Minibinder design against the transcription elongation factor NusA

The target is NusA from Candidatus Aenigmatarchaeota archaeon: MKTPICSICLGSDILCKACKTKLDNGLISNSDVNISRIVYDLSKEIKSLDKVTIEKIIETDNFVVIICGKGDTPNMIGKGGIVVKKLSKIIKKNVKIVEKADNMKDFAQKLFYPLHVLGINIVYKPEGDAYKIVLAHRKVPIEKSLVDVLKIVFGKEVIIDYHEKDSGG

The starting minibinder has 65 residues: SIDLEAMSEEELEALLERIDATLDRIGEEAEKYPGEEAQKILAALAMQNLELYFRAKGYLEKKRQ

Modelled complex:
């Protein structure tokens, strides 16, 4: 298992100097440390987790996104979702698994699946630029937590827009 | 789409049980079809059902408060 913290720190209650420095400098978060250790502990009973990579943890008030390595989503979700159910019970937050993305549109598409992302546009504003995410389907309310994840990952403000197509006729 | 907010406590409990049964069936299919493409499809389906489960559970907890 590869995570934002080293293998020694996964099995320890303290961080080594290198991992502590990353945390102090903001390169990793407390969520990266805490959630990686929870997944590591779960890997002792669920072998599908042995070879996964955890790239980053994004934690909001009610929601945790675990960004994993390419091809790792089946092992991180588990058969019938067993890993996600167990993680959600331990963390006491809803959990979503998202594969590492090649670019911002790819990440948004993975995050909003099965909703289709038509594109990402830059909106130029006096107070600062924002990213507009254009969704193809009829409006299903998007949880604020998913928008907050995009803001964290993109480092910018995010606007959700919908392009509704006539599907009834 | 499903209006979870309008559902009663009993309806939400029944929905959670149905989703659990669906997740169990997805798990059985994942054991039956070990190919990489099937695993990706079944994992995505499991995650979609878990997202519905989480939303339904949230509404149920609000009604019990």

The target site spans helical residues T73, P74, I77, V84, K85 and S88, strand residues N94 to I97, and loop residues G78 to G81, Y113, P114 and E143. Residues numbered 65 or below here are the binder's, with positions 20 to 31 in helix 1 and 39 to 55 in helix 2. All structures and binding outcomes are computed predictions, not measurements. Each variant is compared with the parent sequence, the best design so far.

What does E51D+F54L do in helix 2? The variant ranks lower. D51 keeps the salt bridge to target K96 but no longer packs against it, and L54 loses target V84. Both smaller side chains may lack the reach to cover this surface.

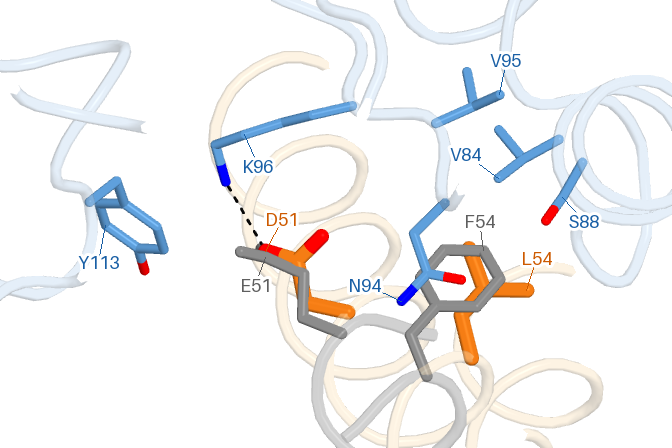
E51D+F54L near target V84, S88, N94 and K96, with old side chains gray, new ones orange and target residues blue. Only one of the repeated predictions is pictured each time, with dashes for its possible hydrogen bonds; a bond that most other predictions lack is treated as absent in the text.

How does M47L+R55E fare? It is predicted to bind far worse. In the parent sequence, M47 rests against target I77, V84 and K96, while R55 grazes E143. The variant cannot be placed reliably, so a poorly fitting leucine and repulsion from E143 are only possibilities.

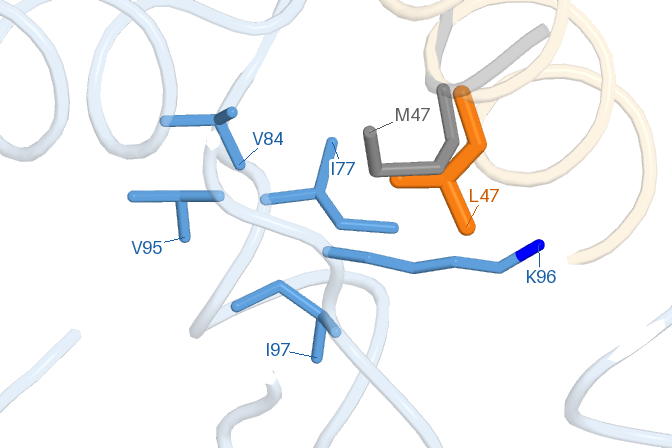
M47L overlaid on the parent's pose, near target I77, V84 and K96.

What follows from G27Q+A30Q in helix 1? Predicted binding is essentially unchanged, and the parent sequence stays. Both glutamines lie against target K79, and Q30 hydrogen bonds to the G80 backbone. Lost packing by binder A43 and A46 may offset these gains.

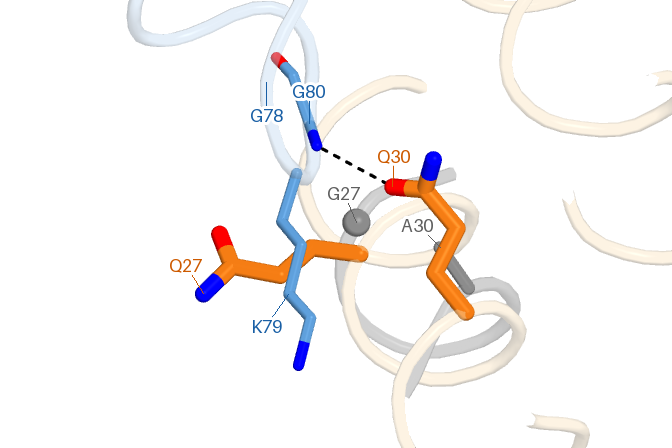
G27Q+A30Q beside target G78, K79 and G80.

Where does E31D+K40R rank? It ranks higher and becomes the parent sequence. E31 only packed against target K79, whereas the shorter D31 forms a salt bridge, plausibly because its charge is better placed. Position 40 still hardly reaches P74. Binder M47 also gains I97 and R55 pairs with E143, so the benefit may have several sources.

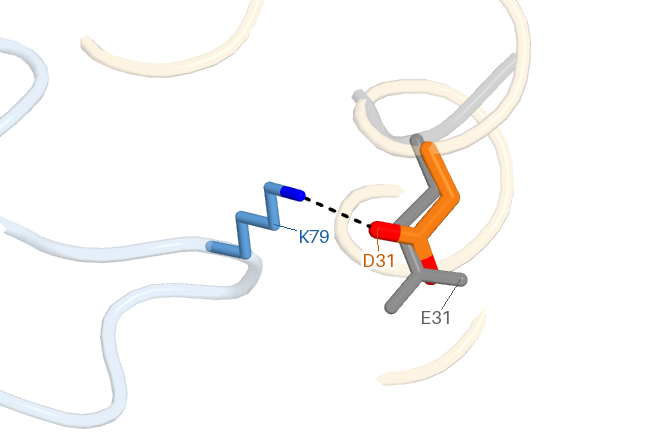
E31D beside target K79.

What is the effect of Q48Y+E51A? Predicted affinity decreases sharply. Y48 settles against target Y113 and P114, where glutamine only brushed Y113, but A51 gives up both packing and charge pairing with K96. That loss may outweigh the ring's new contacts.

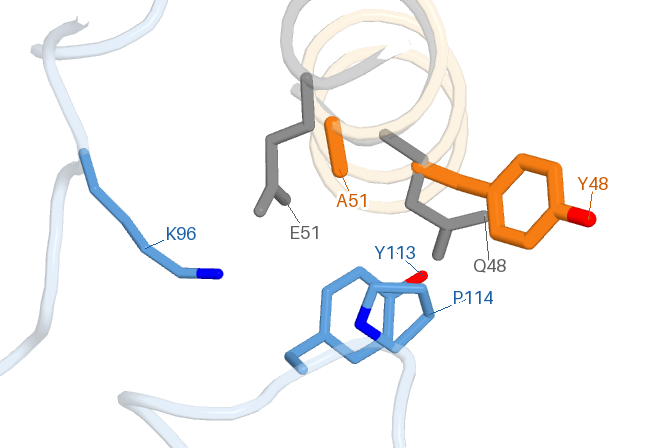
Q48Y+E51A with target K96, Y113 and P114.

How does A30Q+Q48M compare? Predicted binding is greatly improved, and this variant becomes the parent sequence. Q30 trades packing on target K79 for a hydrogen bond to the G80 backbone, while flexible, nonpolar M48 lies against the rings of Y113 and P114. A30Q brought no gain alongside G27Q, which hints at a role for M48, but neither mutation is tested alone.

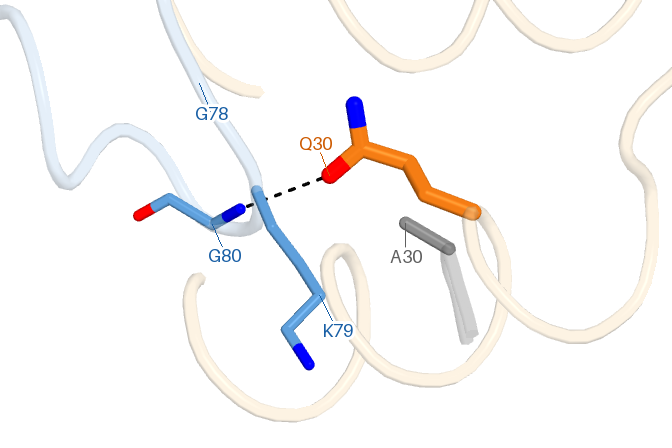
A30Q beside target G78, K79 and G80.

What happens with D20K+Y53D? The variant ranks far lower. The salt bridge from D20 to target K85 disappears, as does Y53's faint contact there, and neither replacement holds a steady contact. A positive charge at position 20 probably suits the nearby lysine poorly.

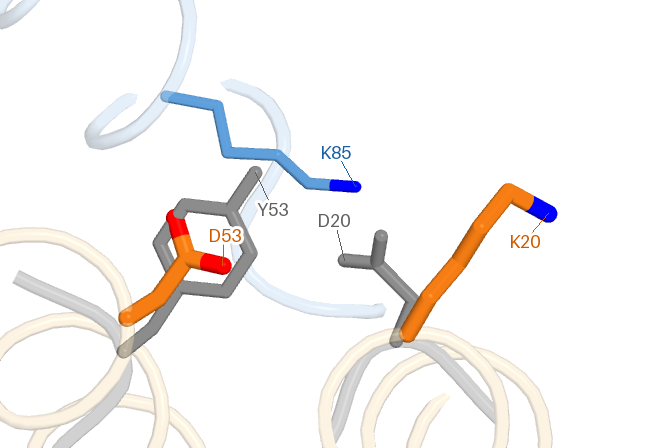
D20K+Y53D near target K85.

How does L23I+F54Y affect the design? It is predicted to bind much worse. I23 still meets target G80, but Y54 keeps only N94, losing V84 and S88, and the D20 salt bridge breaks. The added hydroxyl may draw the ring away from its nonpolar seat.

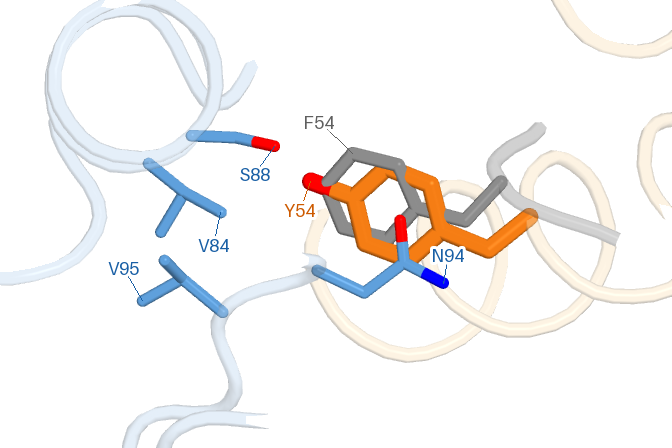
F54Y with target V84, S88 and N94.

What comes of G27Q+M47Q? Predicted binding is reduced. Q27 gains packing on target K79, and Q47 hydrogen bonds to the I97 backbone but loses V84. A polar amide may be a poor substitute for methionine in this largely hydrophobic patch.

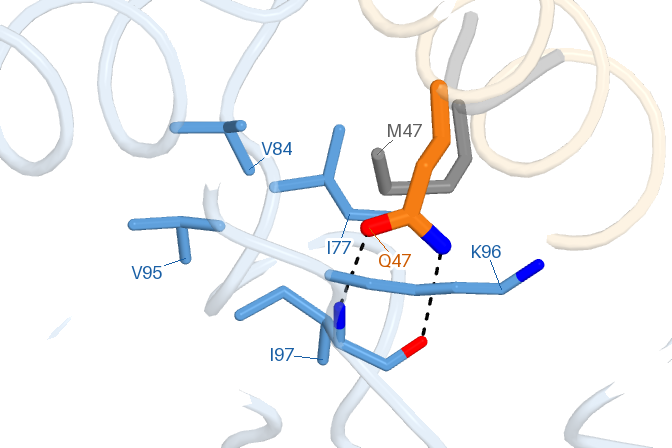
M47Q among target I77, V84, K96 and I97.

Where does M47I+L50T place? It ranks far lower, and the binder shifts on the target. I47 leaves target V84, K96 and I97 for T73 and P74, keeping I77, while T50 exchanges G81 and K85 for I77. Both residues branch near the backbone and may be unable to fill the original space.

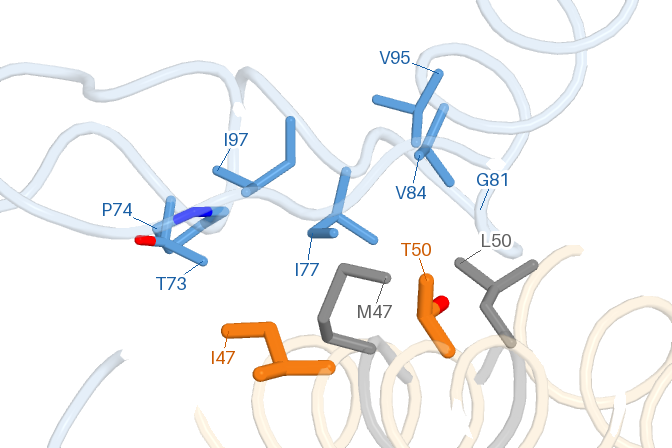
M47I+L50T near target T73, P74, I77, G81 and V84.

What does A43T+R55T change? Predicted affinity decreases steeply. T43 adds target T73 to its P74 contact, and T55 loses arginine's marginal contact with E143. Binder M47 slips off V84 and K96, suggesting that changes at the edges can disturb the central packing.

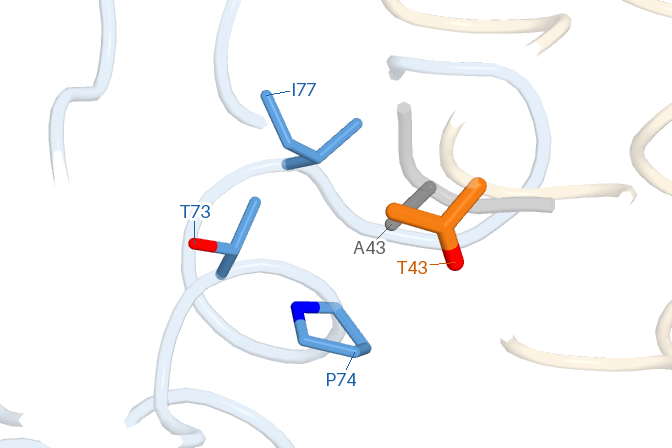
A43T beside target T73, P74 and I77.

How does A43V+M47V perform? It ranks lower. V43 keeps target P74, but V47 contacts Y113 in place of I77, V84, K96 and I97. Valine is probably too short to span the patch that methionine covers.

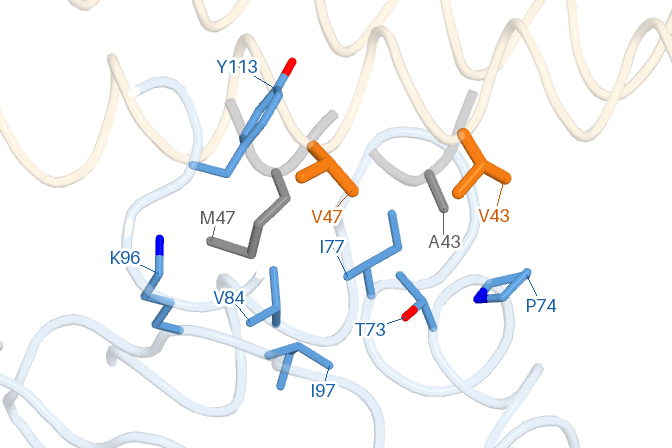
A43V+M47V near target P74, I77, V84 and Y113.

What about Q39Y+M47I? Predicted binding is greatly reduced. Y39 meets target P74 as glutamine did, while I47 again turns toward T73 and loses V84, K96 and I97. The repeated pattern points to isoleucine's shape, though each case includes a second mutation.

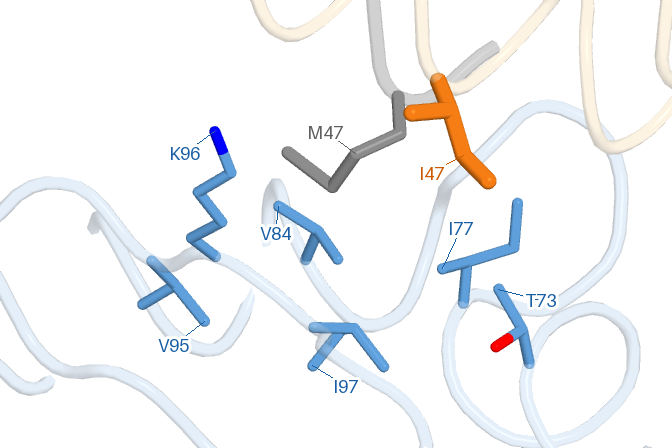
M47I among target T73, I77, V84, K96 and I97.

What results from Q30V+D31F? This variant is predicted to bind far worse. Neither new residue keeps a stable contact, so the hydrogen bond to target G80 and the salt bridge to K79 both vanish. Nonpolar side chains can make neither bond, which likely explains the drop.

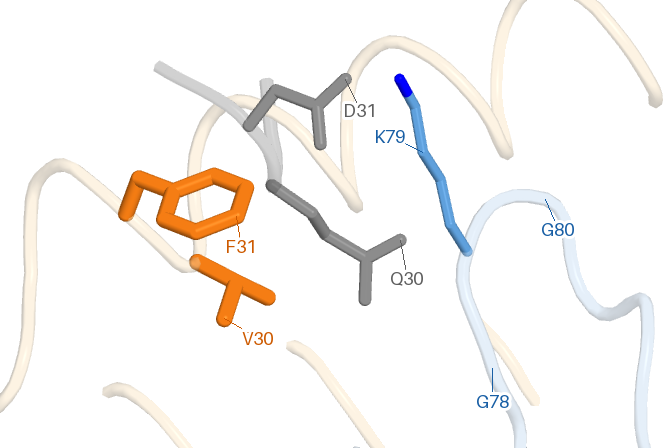
Q30V+D31F beside target G78, K79 and G80.

Where does D20A+F54H stand? It ranks much lower. A20 cannot pair with target K85, and H54 hydrogen bonds to N94 but leaves V84 and S88. As with tyrosine, a more polar ring seems to cover this surface less well, although the missing salt bridge may matter as much.

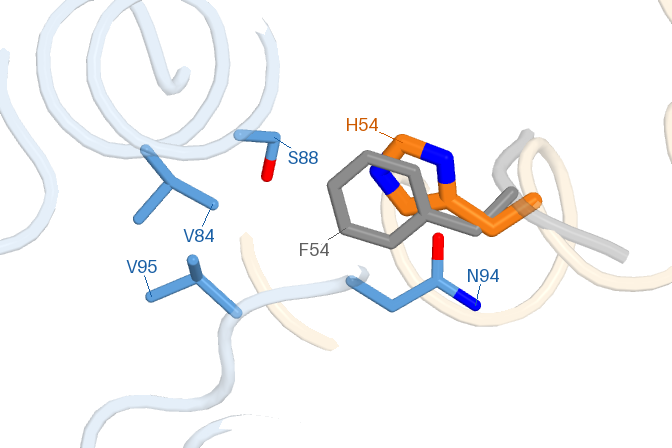
F54H with target V84, S88 and N94.

How does the design respond to M47E+E51K? Predicted affinity decreases greatly. E47 retains only target I77, and K51 abandons K96, merely skimming Y113. Likely costs are a charge in the hydrophobic patch and a lysine where K96 had an acidic partner.

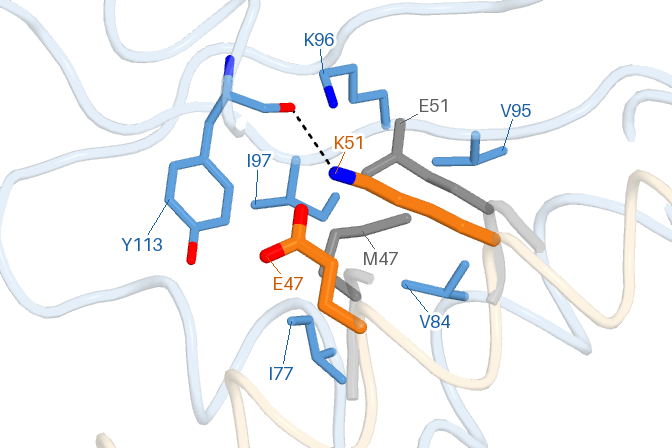
M47E+E51K near target I77, V84, K96 and Y113.

What does A46E+L50E do? It ranks far lower. In the parent sequence, A46 lightly touches target I77 and G81, and L50 nestles against G81, V84 and K85. Burying two carboxylates there would probably be costly, but the variant has no dependable modelled position from which to check this.

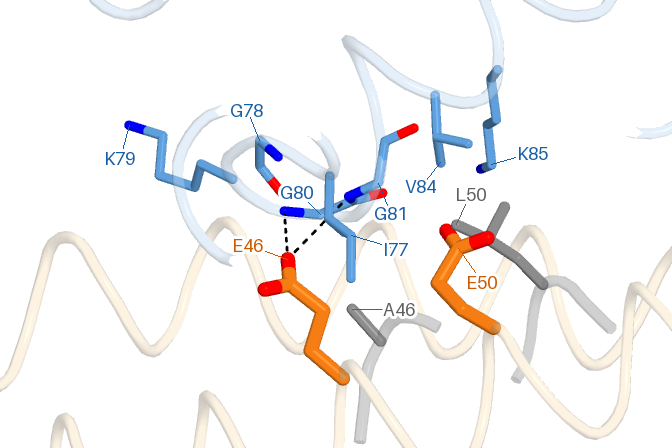
A46E+L50E with target I77, G81, V84 and K85.

The best design carries A30Q+E31D+K40R+Q48M, ranks far higher than the start and has a confidently predicted interface. Its sequence is: SIDLEAMSEEELEALLERIDATLDRIGEEQDKYPGEEAQRILAALAMMNLELYFRAKGYLEKKRQ

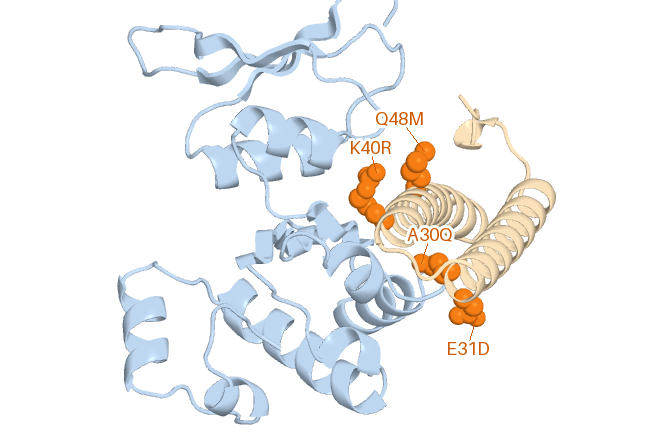
The final complex, with the target pale blue, the binder pale orange and side chains that differ from the start as orange spheres.

The predictions favor a nonpolar center on binder helix 2: long, unbranched M47 across target I77, V84, K96 and I97, L50 against G81, V84 and K85, and F54 over V84, S88 and N94. Beside these, M48 covers target Y113 and P114, while Q39 and small A43 meet P74. Around this center, they favor acidic D20, D31 and E51 opposite target K85, K79 and K96 respectively, with Q30 hydrogen bonding to the G80 backbone.

They disfavor branched or polar residues at 47, polar ones at 50, smaller or more polar ones at 54, and removal of the acids that pair with target lysines. Because the mutations come in pairs, each of these preferences is an inference.